Q: What is the target, and where does the binder sit?

A: It is an EthD domain-containing protein from Myxococcia. The site spans helices, strands and loops, mixing hydrophobic side chains with exposed backbone and a few charges.

Q: The target sequence is: MLAYVFWHWPSEDVATDRYVERLIAFHRTMTASPCPGFHGSEVFAVEGDPWPEASAARGRLYEDWYFVDDFTAVGVLNEAAVTLARKDPHDAVATLAAGGAGGIYRRMTAGPIGEQVSWFAKPSGVTYQELFARMPAGSALWMRQMVLGPAPEFRLAGPPPAGIKARAVRVRSLHRSEI

The starting minibinder, 72 residues long, is: FRFKFWLVKPEKVGDNKEAQELAKQLYEQAKKIKDGEDTLEGYNELFDINKKLHSLLMELDISTDEVTEIDD

What kind of evidence is there?

A: All the structures and binding outcomes here are computed, and none is measured. Each mutant is compared with the parent, meaning the best design so far.

Q: What does L57P do in the binder's second helix?

A: Predicted binding is reduced. Neither residue makes lasting target contact, but binder Met58 loses target Met143, and binder Asp61 loses target Thr127 and Tyr128. Proline probably distorts the helix that positions them.

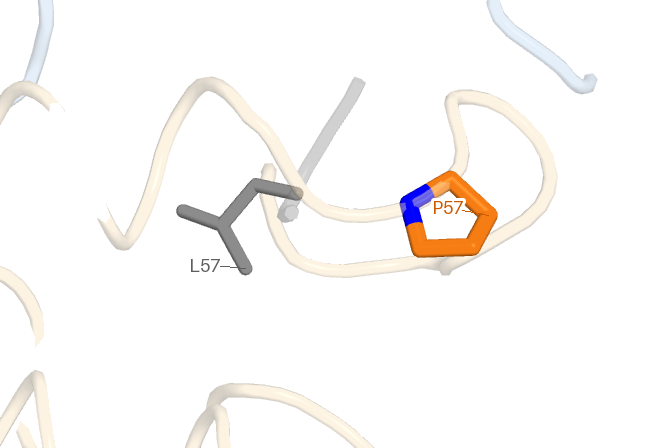
L57P, with the old binder overlaid on the new pose, the old side chain gray and the new orange; target residues, blue elsewhere, are too distant to appear. In every panel, a dashed line is a polar contact in that particular model; the text follows the consensus of the predictions, so the two can differ.

Q: And N50D, in the same helix?

A: It is predicted to be damaging. Aspartate keeps asparagine's packing against target Met146 and its hydrogen bond to the Val147 backbone, so lost contacts are not the explanation. A charge may be costly in these hydrophobic surroundings.

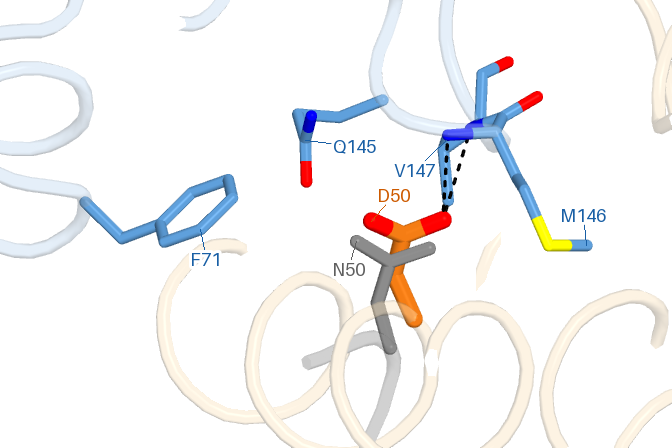
N50D beside target Phe71, Gln145, Met146 and Val147.

Q: What about D61Y, in the loop after that helix?

A: Predicted binding is reduced. Tyrosine still rests against target Thr127, but gives up aspartate's salt bridge to Lys122 and hydrogen bond to the Tyr128 backbone. New contacts elsewhere apparently do not compensate.

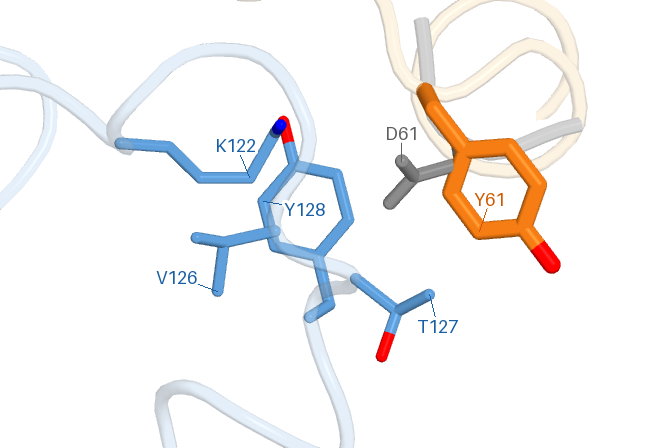
D61Y beside target Lys122, Thr127 and Tyr128.

Q: How does D61P fare?

A: This mutation is predicted to be damaging. Proline has no lasting target contact, so all of aspartate's interactions disappear.

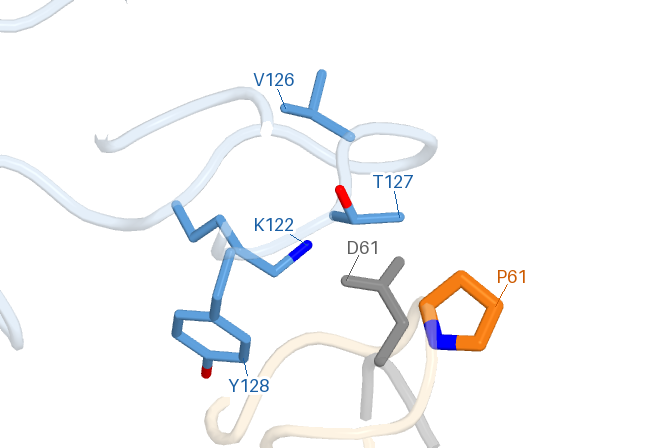
D61P with target Lys122, Thr127 and Tyr128.

Q: Back in the helix, what does N50M do?

A: Predicted binding is unchanged, and the parent stays. Methionine drops the hydrogen bond to target Val147 but lies against Met146 and Leu148, while binder His54 and Thr64 gain bonds to the target's Met146 backbone. These changes may balance out.

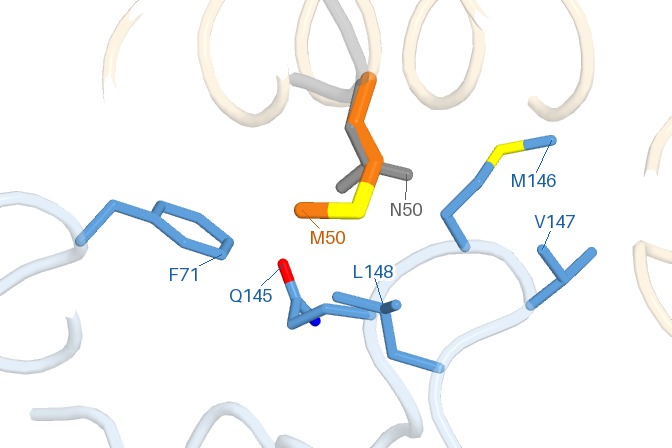
N50M among target Met146, Val147 and Leu148.

Q: What comes of D61R?

A: It reduces predicted binding. Arginine retains only the contact with target Thr127, and brings a positive charge near Lys122. Tyrosine, proline and arginine all forfeit the salt bridge and the bond to target Tyr128, suggesting that these interactions are what aspartate contributes.

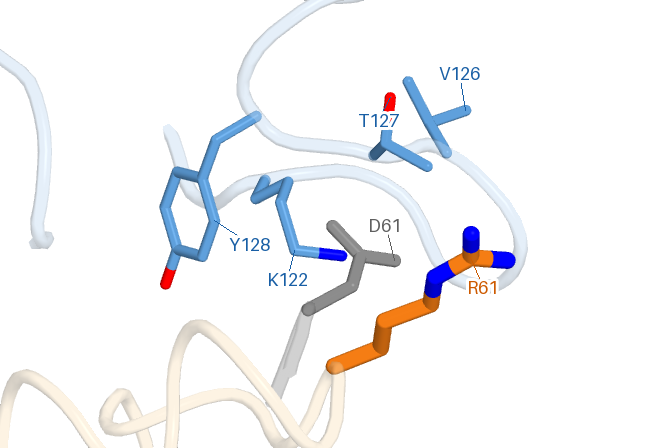
D61R near target Lys122, Thr127 and Tyr128.

Q: And K51R, in the second helix?

A: It is predicted to be tolerated, without a gain, so it is not kept. Both long, positive side chains lean on target Phe71.

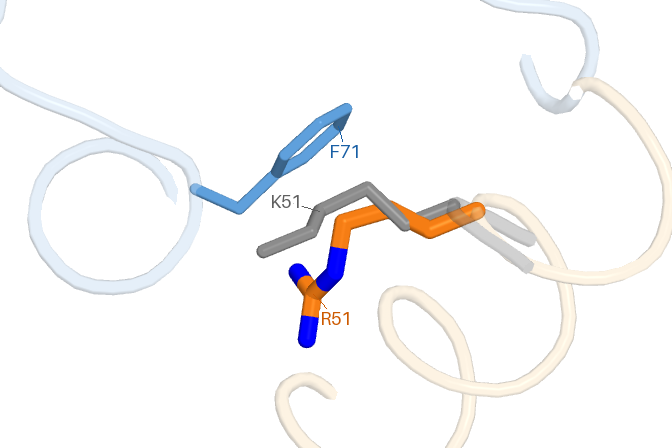
K51R beside target Phe71.

Q: What happens with V8T, in the binder's N-terminal loop?

A: Predicted binding is improved, and this mutant becomes the parent. Valine has no persistent contact, and threonine only grazes target Leu148. The benefit may be indirect: binder Trp6 and Leu53 now reach target Ala101 and Val147 respectively, and binder Thr64 gains a backbone hydrogen bond to target Arg144.

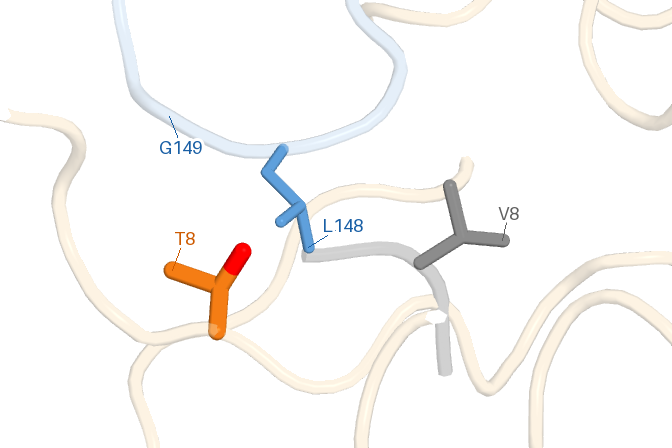
V8T near target Leu148 and Gly149, with the old binder overlaid on the new pose.

Q: What about L46M, in the second helix?

A: That leaves predicted binding unchanged, and it is not adopted. Leucine's packing against target Met146 gives way to light contact with Met146 and Leu148, apparently an even trade between similar hydrophobic side chains.

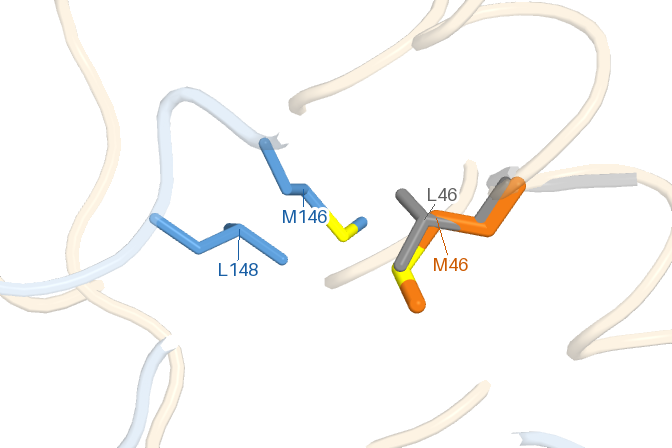
L46M beside target Met146 and Leu148.

Q: How does T68N fare, in the C-terminal loop?

A: It is predicted to be tolerated, and the parent stays. Threonine brushes target Arg144, Val147 and Gly149, whereas asparagine hydrogen-bonds to the Val147 and Gly149 backbone and meets Leu148. The new bonds may merely replace ones made with water.

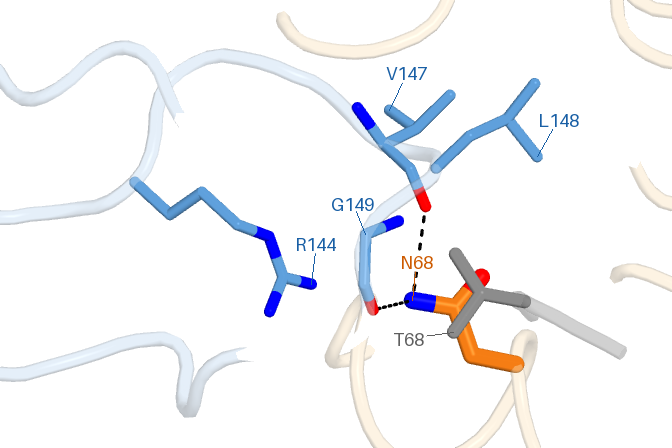
T68N with target Arg144, Val147, Leu148 and Gly149.

Q: And I62K, earlier in that loop?

A: Predicted binding is unchanged, so lysine is not carried forward. Either residue bonds to target Tyr128 through its own backbone, which probably makes the side chain less important. Contacts elsewhere are both gained and lost.

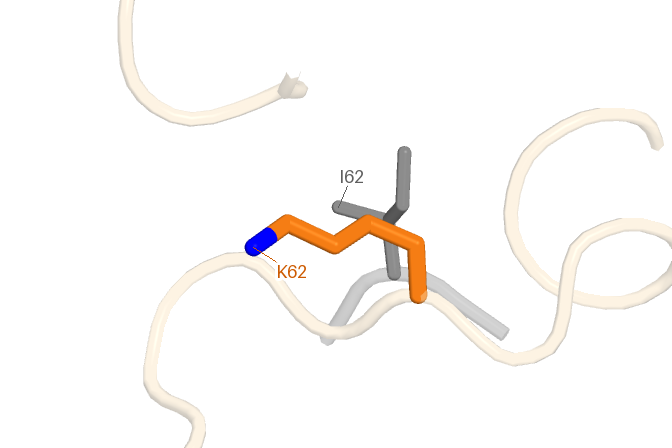
I62K, with no target residue near enough to be drawn.

Q: What does D65L do in the same loop?

A: The mutation is predicted to be damaging. Aspartate forms a salt bridge with target Arg144 and bonds to the Glu153 backbone, while leucine keeps only a contact with Ala121. Those polar interactions seem to outweigh any repulsion between aspartate and nearby Glu153.

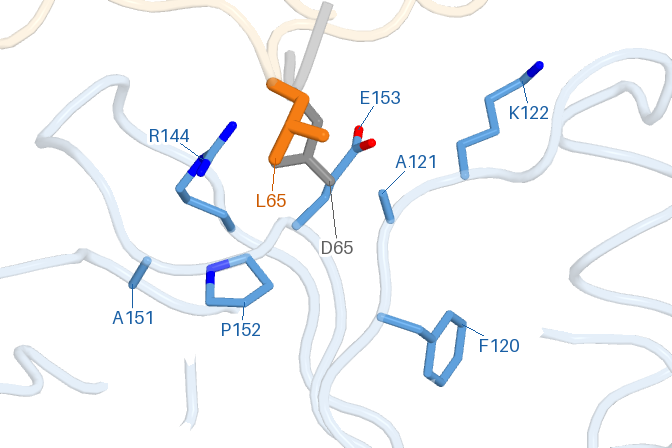
D65L among target Ala121, Arg144, Pro152 and Glu153.

Q: What about H54Q, in the second helix?

A: Predicted binding is greatly reduced. Glutamine, like histidine, bonds to the target's Arg144 backbone and lies against Gln145, and the only loss is between binder Ser63 and target Lys122. The contacts do not explain so large a drop, though the shape of histidine's rigid ring may matter.

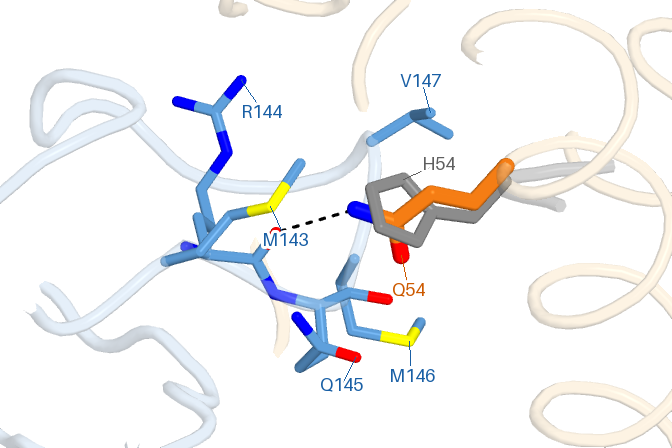
H54Q beside target Met143, Arg144, Gln145 and Met146.

Q: And N50Y, one helical turn away?

A: It is predicted to be damaging. Tyrosine preserves the bonds that asparagine makes in this parent to the target's Gln145 and Val147 backbone. However, binder Trp6, Phe47 and Leu53 lose target Ala101, Ile104 and Val147 respectively, despite gains elsewhere. Perhaps the bulky ring shifts the interface where flexible methionine can adapt.

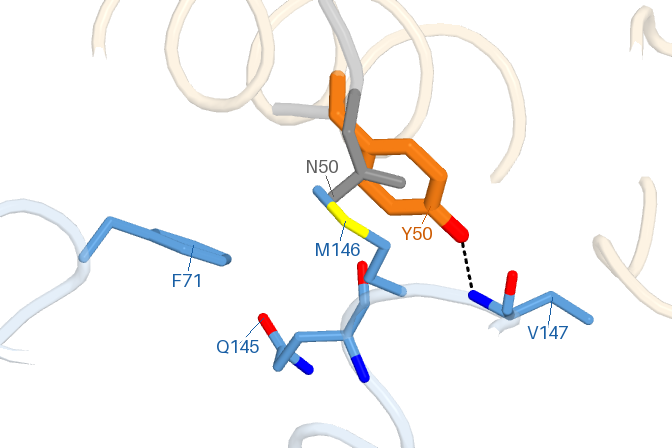
N50Y with target Phe71, Gln145, Met146 and Val147.

Q: What happens with S63E, in the C-terminal loop?

A: Predicted binding is sharply reduced. Serine sits against target Lys122 and hydrogen-bonds to Glu153, whereas glutamate merely skims Lys122, Pro123, Ser124 and Tyr128. It is longer, cannot normally donate that bond, and is probably repelled by Glu153.

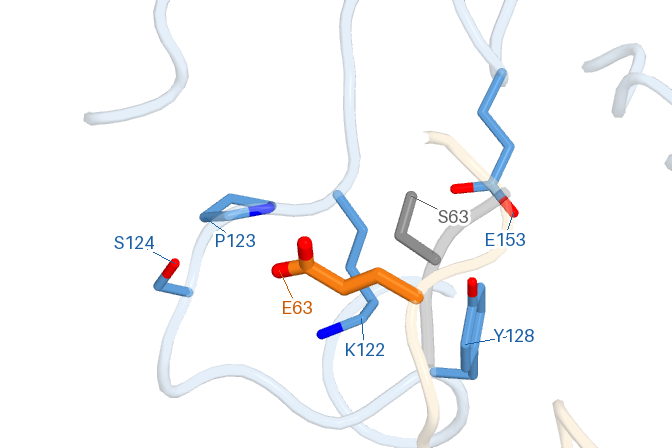
S63E near target Lys122, Pro123, Ser124, Tyr128 and Glu153.

Q: How does F3L fare, in the N-terminal loop?

A: It is predicted to be advantageous, and this mutant becomes the parent. Leucine keeps phenylalanine's packing against target Tyr4 and Asn78, but loses Ile104 and the backbone bond to Asn78. Binder Phe5 and Trp6 gain target Met146 and Val147 respectively, while some other contacts vanish. The smaller side chain may let the loop settle better, though the contacts give no clear reason.

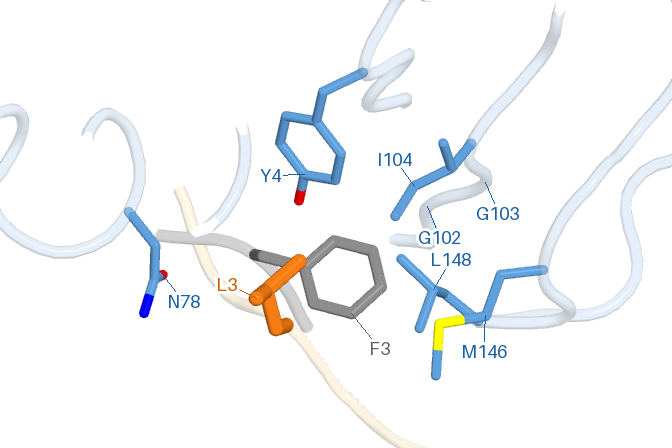
F3L among target Tyr4, Asn78, Ile104, Met146 and Leu148.

Q: Which design is best overall?

A: The one carrying V8T and F3L. Its predicted binding is greatly improved over the start, and its interface is modelled with confidence.

Its sequence is: FRLKFWLTKPEKVGDNKEAQELAKQLYEQAKKIKDGEDTLEGYNELFDINKKLHSLLMELDISTDEVTEIDD

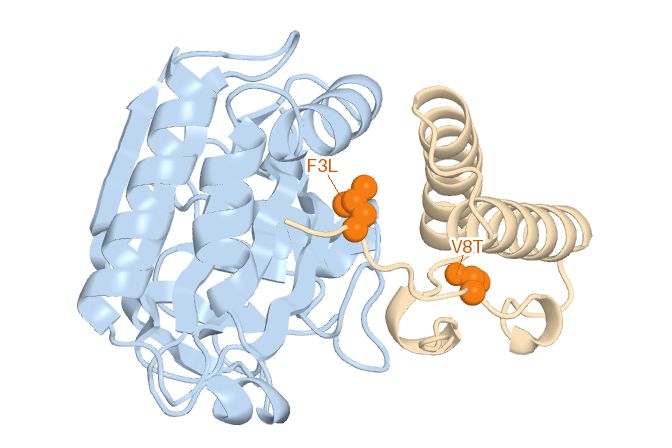
The final complex, with the target pale blue, the binder pale orange, and the F3L and V8T side chains as orange spheres.

Q: What does this target want from a binder?

A: The predictions favor hydrophobic packing joined to specific polar contacts. Binder Phe1 and Leu3 cover target Tyr4 and Asn78, while binder Phe5 and Trp6 lie along the target stretch from Met146 to Pro150. Leucine is preferred to phenylalanine at binder position 3, and threonine to valine at 8. In the helix, binder Phe47 meets target Phe71 and Val74, and binder Met58 meets target Tyr128, Phe132 and Met143, although no mutant tests these two.

At the binder's polar positions, the predictions favor histidine at 54, neutral asparagine or methionine at 50, aspartates at 61 and 65 facing target Lys122 and Arg144, and a small hydrogen-bond donor, serine, at 63 facing target Glu153. They disfavor proline at helical position 57, aspartate or tyrosine at 50, losing either salt bridge and, most strongly, glutamine at 54 or glutamate at 63.